Designing a minibinder against a Demequina leucine-rich repeat variant

The site on this leucine-rich repeat variant from Demequina posed a problem of mixed chemistry. Exposed leucines, a valine and a proline lay among acidic and basic side chains, so a binder had to cover a greasy patch while accommodating charges of both signs. Every structure and binding outcome described here was computed, not measured.

Target sequence: MLNESRPGAPGPLDPSLSDNDLAQLARSDEAKVRAGAAAHPNTPLTLILKLARDEANSVRAGVARNPRRDIPEEVFRELASDKAPDVVFALIANDAVPDSVIARVMRGKHKDAIGPAKARLAKKGGGMTGLLGALRS

Starting binder, 65 residues with three helices: DEDLSAEEMESLLRRFFRALRRMRKGGPSRREREVAEFFLGNDEYFERFIRRLMERRRRRRRRKQ

In silico complex, binder last:
Amino acid sequence: MLNESRPGAPGPLDPSLSDNDLAQLARSDEAKVRAGAAAHPNTPLTLILKLARDEANSVRAGVARNPRRDIPEEVFRELASDKAPDVVFALIANDAVPDSVIARVMRGKHKDAIGPAKARLAKKGGGMTGLLGALRS
Amino acid sequence: DEDLSAEEMESLLRRFFRALRRMRKGGPSRREREVAEFFLGNDEYFERFIRRLMERRRRRRRRKQ
């Protein structure tokens, strides 16, 4: 069912995938397929938790990109300390990730991410006040 | 489904994530393992638990002014 595109369909991630379909994708031996499940808006939270601990960077980055607004920030907080820069940059780009998590990125080991993280916090929080508030959380 | 206070829900979630972290390293305590196994084995309950927790977090932010 996971063709890259279909006529009239929303692109490669079919929004009609069932929980069972997503669980099958999450068990694939191909990291690219698991990453698709990790980023899918309908993926159940328990699968998201499993995929957030995946050995492949691309899969964990998929979780970091997931648009669900009800993923507990603790998931993203773990990813903010991820060894892979791709995961950390995916967090910064994801509007669903809370500012407190982005502030944690600035305290982490990926110094290249500090600039983008700071820029994101400044836009949302109105400059220094927003930045300081996010860092205290 | 028990009527947990917001503080109890936060504590339970904290223990759960601590357990997940420890599963990679040195194994969780028995209590931590019990929490993790319960949530991971009960998808629908976990989804409802998180929905309630996030709702309570939203109400707390509004009262903070």
């Amino acid at each position: 069912m996971l063709n890259e595109s279909r006529p009239g369909a929303p692109g490669p991630l079919d929004p009609s995938l069932s929980d069972n379909d997503l669980a099958q994708l999450a068990r694939s031996d191909e990291a690219k397929v698991r990453a698709g499940a990790a980023a899918h808006p309908n993926t159940p939270l328990t699968l998201i938790l499993k995929l957030a601990r995946d050995e492949a960077n691309s899969v964990r980055a998929g979780v970091a990109r997931n648009p669900r607004r009800d993923i507990p920030e603790e998931v993203f907080r773990e990813l903010a300390s991820d060894k892979a820069p791709d995961v950390v940059f995916a967090l910064i780009a994801n509007d669903a990730v809370p500012d407190s998590v982005i502030a944690r990125v600035m305290r982490g080991k990926h110094k290249d991410a500090i600039g983008p993280a700071k820029a994101r916090l400044a836009k949302k929080g109105g400059g220094m006040t927003g930045l300081l508030g996010a860092l205290r959380s | 489904d028990e009527d947990l206070s917001a503080e109890e829900m936060e504590s339970l979630l904290r223990r759960f994530f601590r357990a997940l972290r420890r599963m990679r390293k040195g194994g969780p305590s028995r209590r931590e393992r019990e929490v993790a196994e319960f949530f991971l084995g009960n998808d629908e309950y976990f989804e409802r638990f998180i929905r309630r927790l996030m709702e309570r977090r939203r109400r707390r932010r509004r009262r903070k002014q």

Each variant was built on the best design so far, called the reference, and compared with it. All mutations were in the binder.

1. Leucine in place of Asp1, arginine in place of Phe17 and threonine in place of Ser29 came together. The loop residues Asp1 and Ser29 had no steady target contact, while Phe17, in the first helix, lay against target Leu49, Glu74 and Val75. The prediction was a far worse binder, with no reliable pose. Trading an interface ring for a charge was the likeliest cause, though it was not isolated.

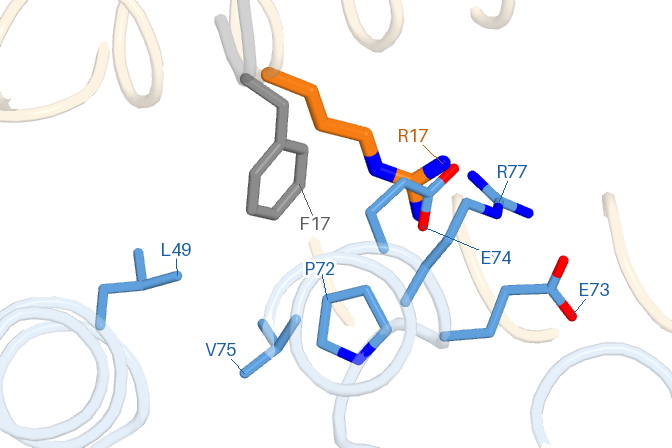
Arginine in place of Phe17, overlaid on the reference pose near target Leu49, Glu74 and Val75, with the old side chain gray, the new one orange and target residues blue. Throughout, dashed lines are the polar contacts of just the one model drawn; the text follows the consensus of the predictions, so the two can differ.

2. Glutamate in place of Met54 changed a third-helix residue that rested on target Asp70. Judged against the reference, the predicted hold was far looser. No convincing complex formed, plausibly because the new carboxylate repelled that of Asp70.

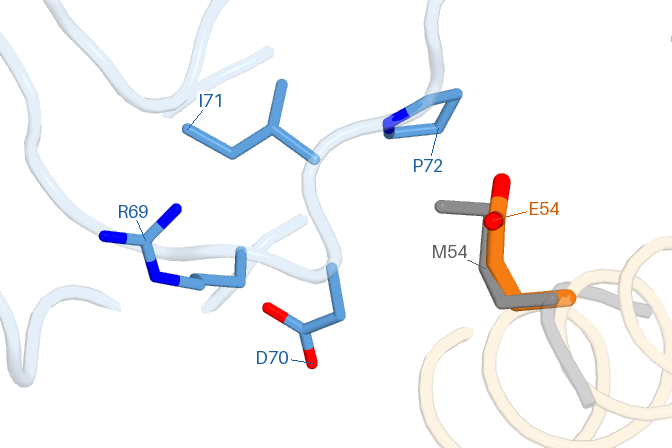
Glutamate in place of Met54, with target Arg69, Asp70, Ile71 and Pro72.

3. Glutamine in place of Leu20 was paired with arginine in place of Ile50. Leu20 grazed target Arg53, and Ile50 sat against target Leu45 and Pro72. This variant was expected to bind far less strongly and had no dependable pose. Arginine probably suited that nonpolar surface poorly, although Gln20 may have shared the blame.

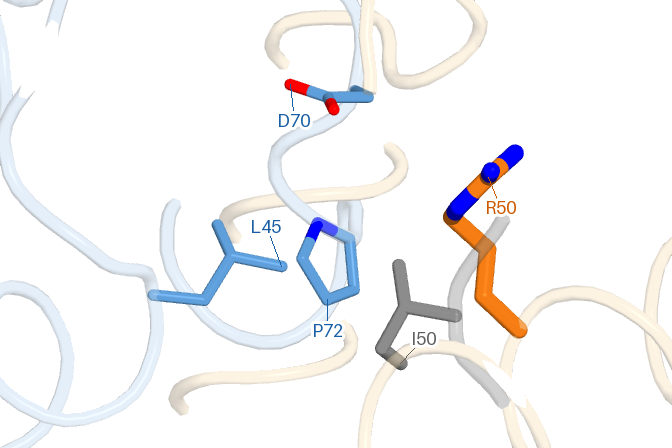
Arginine in place of Ile50, overlaid on the reference pose near target Leu45, Asp70 and Pro72.

4. Glutamate in place of Phe17 removed the ring from target Leu49, Glu74 and Val75. Predicted binding trailed the reference badly. The pose became uncertain, probably because hydrophobic cover was lost and an acid was brought close to Glu74.

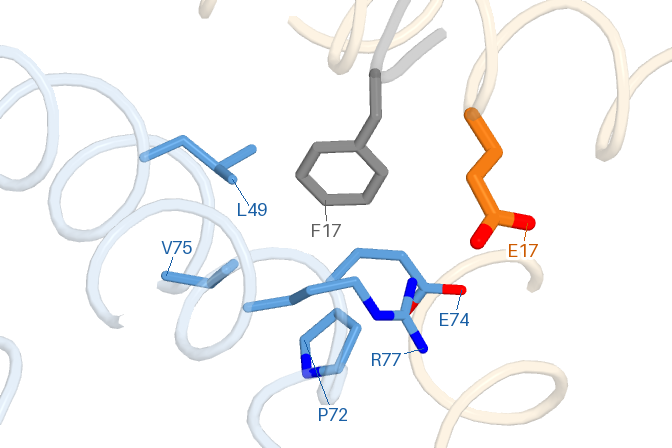
Glutamate in place of Phe17, overlaid on the reference pose near target Leu49, Glu74 and Val75.

5. Arginine in place of Phe17 was combined with methionine in place of Leu40, a second-helix residue that only brushed the target Leu49 beside the ring. The computed result was a far worse binder, without a credible pose. Arg17, shared with variant 1, seemed poorly tolerated in the starting background.

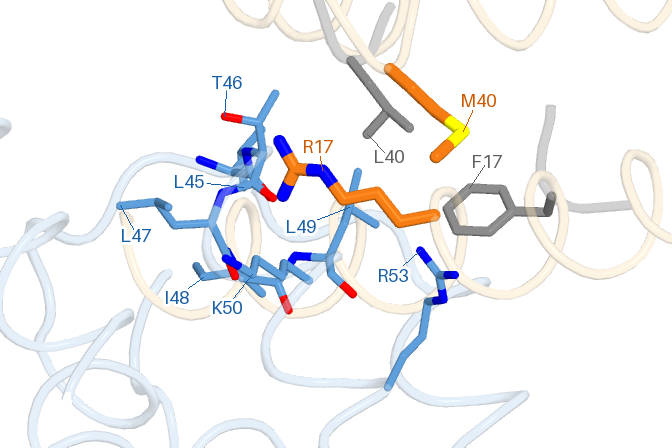
Arginine in place of Phe17 and methionine in place of Leu40, overlaid on the reference pose near target Thr46, Leu49, Lys50 and Arg53.

6. This variant had leucine in place of Phe16, methionine in place of Phe17 and lysine in place of Arg57. Both rings touched target Leu49, and Arg57 formed a salt bridge with target Glu74. Its modelled grip was much looser than the reference's, with no settled pose. Each mutation kept the chemical class, so size and shape may have mattered, but their effects could not be separated.

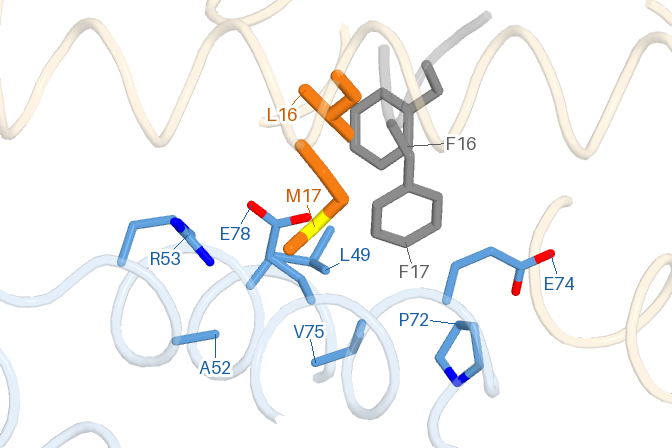
Leucine in place of Phe16 and methionine in place of Phe17, with target Leu49, Pro72, Glu74 and Val75.

7. Methionine in place of Leu40, asparagine in place of Met54 and glutamate in place of Arg59 were introduced together. Leu40 had skimmed target Leu49, Met54 had leaned on target Asp70, and Arg59 had no steady contact. The variant was predicted to bind more strongly and became the reference, with all three mutations carried forward. Met40 reached target Thr46, Leu49 and Lys50, Asn54 hydrogen-bonded to the backbone of Asp70, and Glu59 stayed out of contact. Broader packing and a neutral donor beside the acid may both have helped, but no mutation earned individual credit.

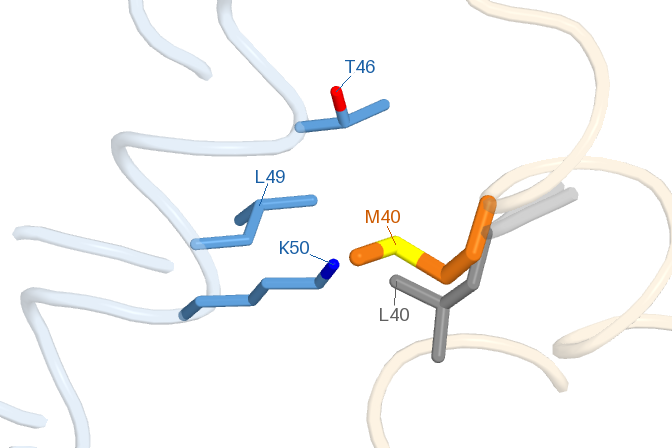
Methionine in place of Leu40, with target Thr46, Leu49 and Lys50.

8. Alanine in place of Arg24 shortened a side chain that lay against target Arg53 despite their like charges. Computed binding fell short of the reference. Ala24 made no steady contact, and binder Arg21 moved from packing on target Glu78 to lie beside Arg53. The lost packing apparently outweighed any relief from repulsion.

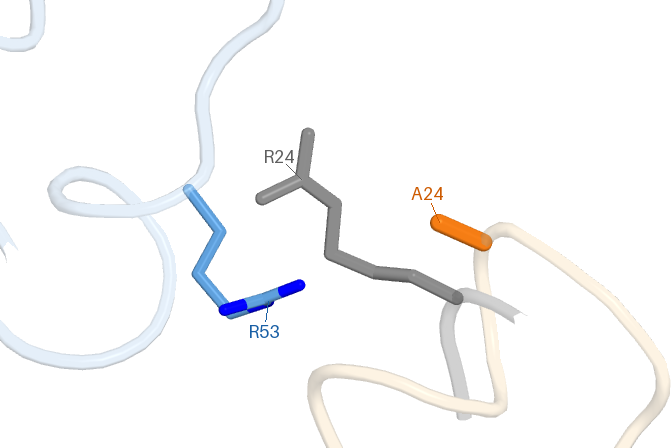
Alanine in place of Arg24, with target Arg53.

9. Asparagine in place of Leu13 accompanied asparagine in place of Arg21. Leu13 lightly touched target Glu74, while Arg21 packed and formed a salt bridge with target Glu78. The model indicated a far worse binder and gave no trustworthy pose. Losing either the nonpolar leucine or the ion pair could have been responsible.

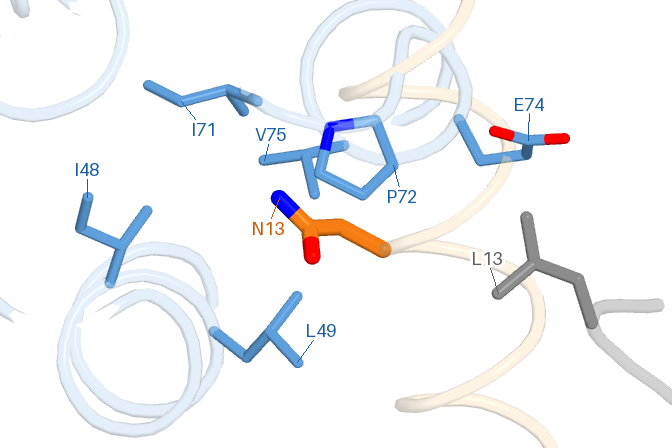
Asparagine in place of Leu13, overlaid on the reference pose near target Leu49, Pro72, Glu74 and Val75.

10. Threonine in place of Ile50 altered the contact with target Leu45 and Pro72. Against the reference, the predicted hold was looser. Thr50 still touched both, but the smaller, more polar side chain presumably covered them less well. Binder Phe17 also lost contact with target Pro72, and binder Met40 with target Leu49.

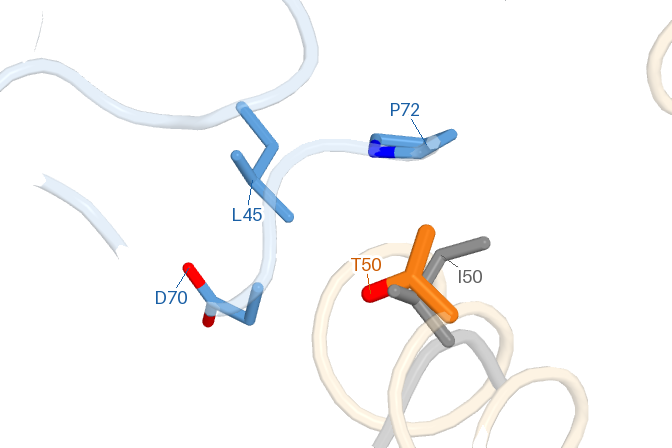
Threonine in place of Ile50, with target Leu45, Asp70 and Pro72.

11. Serine in place of Asp43, alanine in place of Glu47 and glutamine in place of Arg57 all lay in the third helix. Asp43 hydrogen-bonded to target Thr46, and Arg57 paired with target Glu74. Glu47 bonded to the backbone of target Leu45 and formed a salt bridge with target Arg68. The variant was expected to bind much less strongly. No reliable pose remained, suggesting that these polar links mattered collectively.

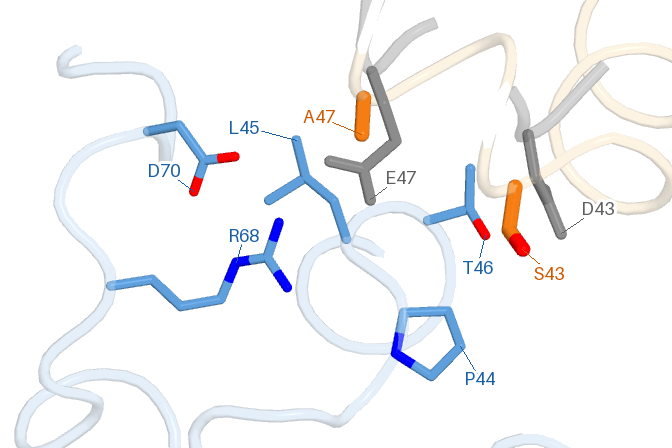
Serine in place of Asp43 and alanine in place of Glu47, with target Leu45, Thr46, Arg68 and Asp70.

12. Glutamine in place of Phe16 came with leucine in place of Phe46. Both rings covered target Leu49, and Phe46 also met target Leu45 and Thr46. Modelled binding lagged far behind the reference, and the pose was uncertain. The hydrophobic patch probably needed the bulk of at least one of these rings.

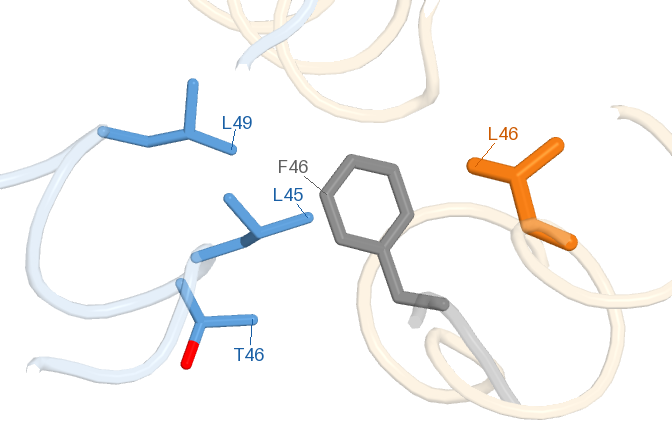
Leucine in place of Phe46, overlaid on the reference pose near target Leu45, Thr46 and Leu49.

13. Lysine in place of Asp43 reversed the charge of the residue hydrogen-bonded to target Thr46. The prediction was essentially no change in binding, and the reference was kept. Lys43 packed against target Thr46 and Leu47, so added packing may have offset the lost bond.

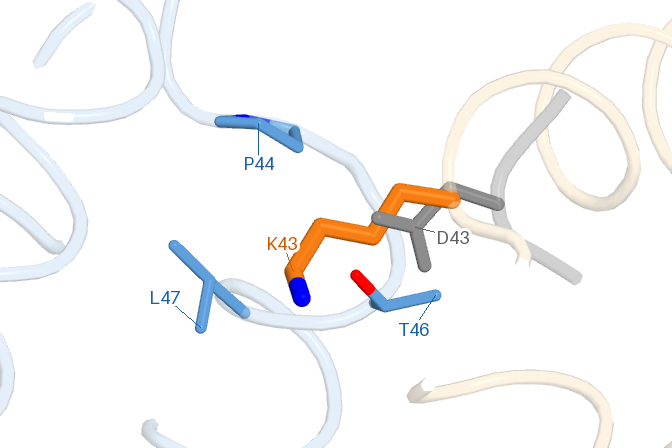
Lysine in place of Asp43, with target Pro44, Thr46 and Leu47.

14. Arginine in place of Phe17 was tried alone, where the ring now touched target Leu49, Pro72, Glu74 and Val75. The predicted hold was firmer, and this variant became the reference. Arg17 took over the salt bridge to target Glu78 from binder Arg21, and hydrogen-bonded to the backbone of Glu74 and, through its own backbone, to target Arg53. Binder Leu13 settled onto target Pro72 and binder Leu20 onto target Leu49, perhaps replacing the ring's cover. Variant 5 had differed only in lacking Asn54 and Glu59, so the benefit seemed to depend on one or both, for reasons the contacts did not reveal.

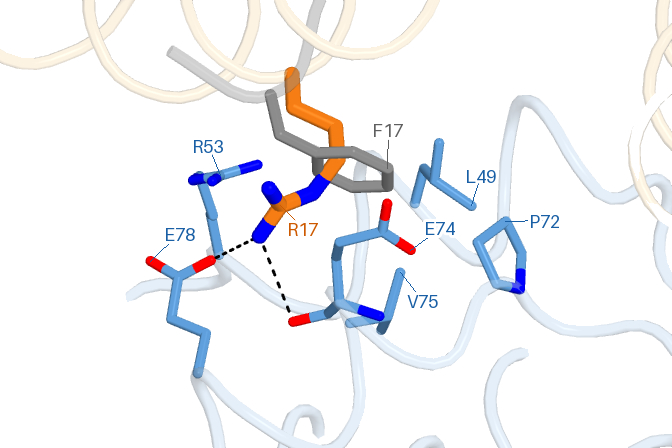
Arginine in place of Phe17, with target Leu49, Arg53, Glu74 and Glu78.

15. Glutamine in place of Leu13 changed the side chain now resting on target Pro72. This variant was predicted to bind far less strongly and had no dependable pose. Together with variant 9, it suggested that a polar amide could not replace nonpolar packing here.

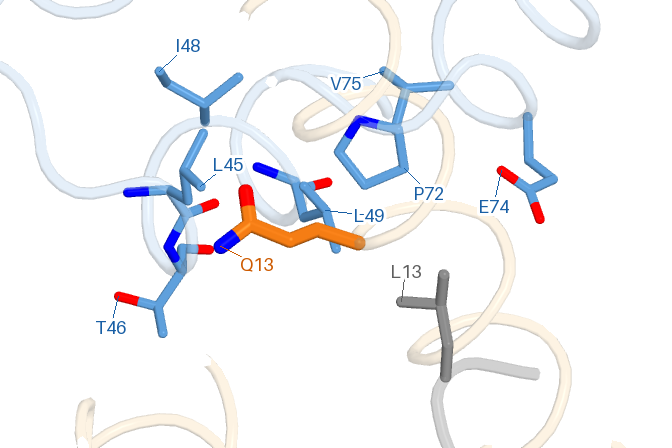
Glutamine in place of Leu13, overlaid on the reference pose near target Leu49, Pro72 and Val75.

16. Alanine in place of Glu10 removed a negative charge close to target Glu74. Predicted binding fell far below the reference, with no convincing pose. The contacts did not explain this, since less repulsion should have helped.

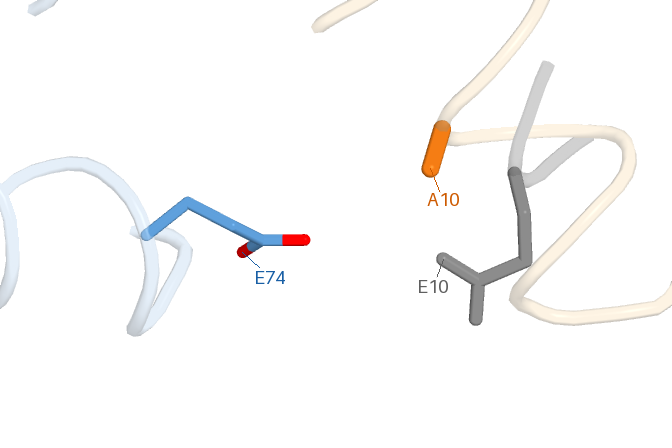
Alanine in place of Glu10, overlaid on the reference pose near target Glu74.

17. Glutamate in place of Arg21 was paired with alanine in place of Arg22. Arg21 now lay against the like-charged target Arg53, while Arg22 had no steady contact. The prediction was a better binder, and both mutations were kept. Glu21 packed on Arg53 without a salt bridge, binder Arg24 gained packing there too, and Ala22 stayed out of contact. Less positive charge near Arg53 probably helped, though neither mutation was tested alone.

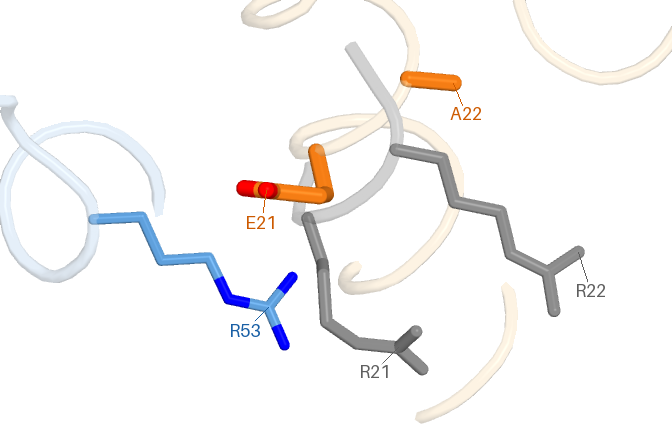
Glutamate in place of Arg21 and alanine in place of Arg22, with target Arg53.

Variant 17 was the best overall, with a confidently modelled interface and predicted binding far better than the start. It carried Arg17, Glu21, Ala22, Met40, Asn54 and Glu59, although Asn54 no longer made a steady target contact.

Final sequence: DEDLSAEEMESLLRRFRRALEAMRKGGPSRREREVAEFFMGNDEYFERFIRRLNERRRERRRRKQ

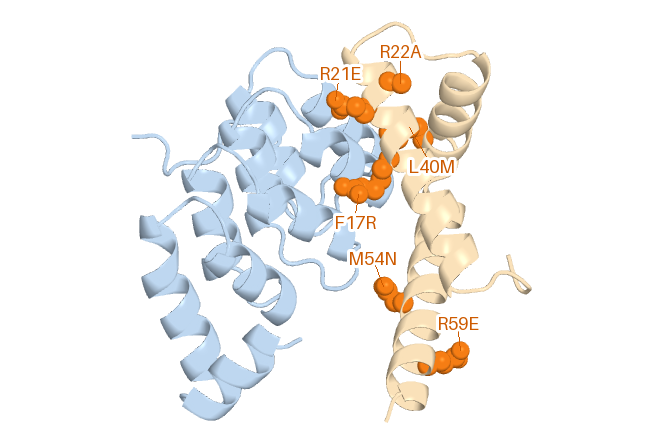
The final complex, with the target pale blue, the binder pale orange and side chains that differ from the start as orange spheres.

The predictions favored nonpolar cover over target Leu45, Thr46, Leu49 and Pro72, supplied by binder Leu13, Phe16, Leu20, Met40, Phe46 and Ile50. The evidence was clearest at positions 13 and 50, where single polar replacements lowered predicted binding. Around that patch they favored complementary charges: binder Glu47 facing target Arg68, binder Arg57 facing target Glu74, and binder Arg17 facing target Glu78, the last only once Asn54 and Glu59 were present. Target Arg53 was best met by a long side chain at binder position 24, with less positive charge at positions 21 and 22. Binder position 43 accepted aspartate or lysine. The predictions argued against glutamate at binder positions 17 or 54, beside the target's acids, and against trimming binder Glu10 or Arg24 to alanine merely because a like charge lay nearby.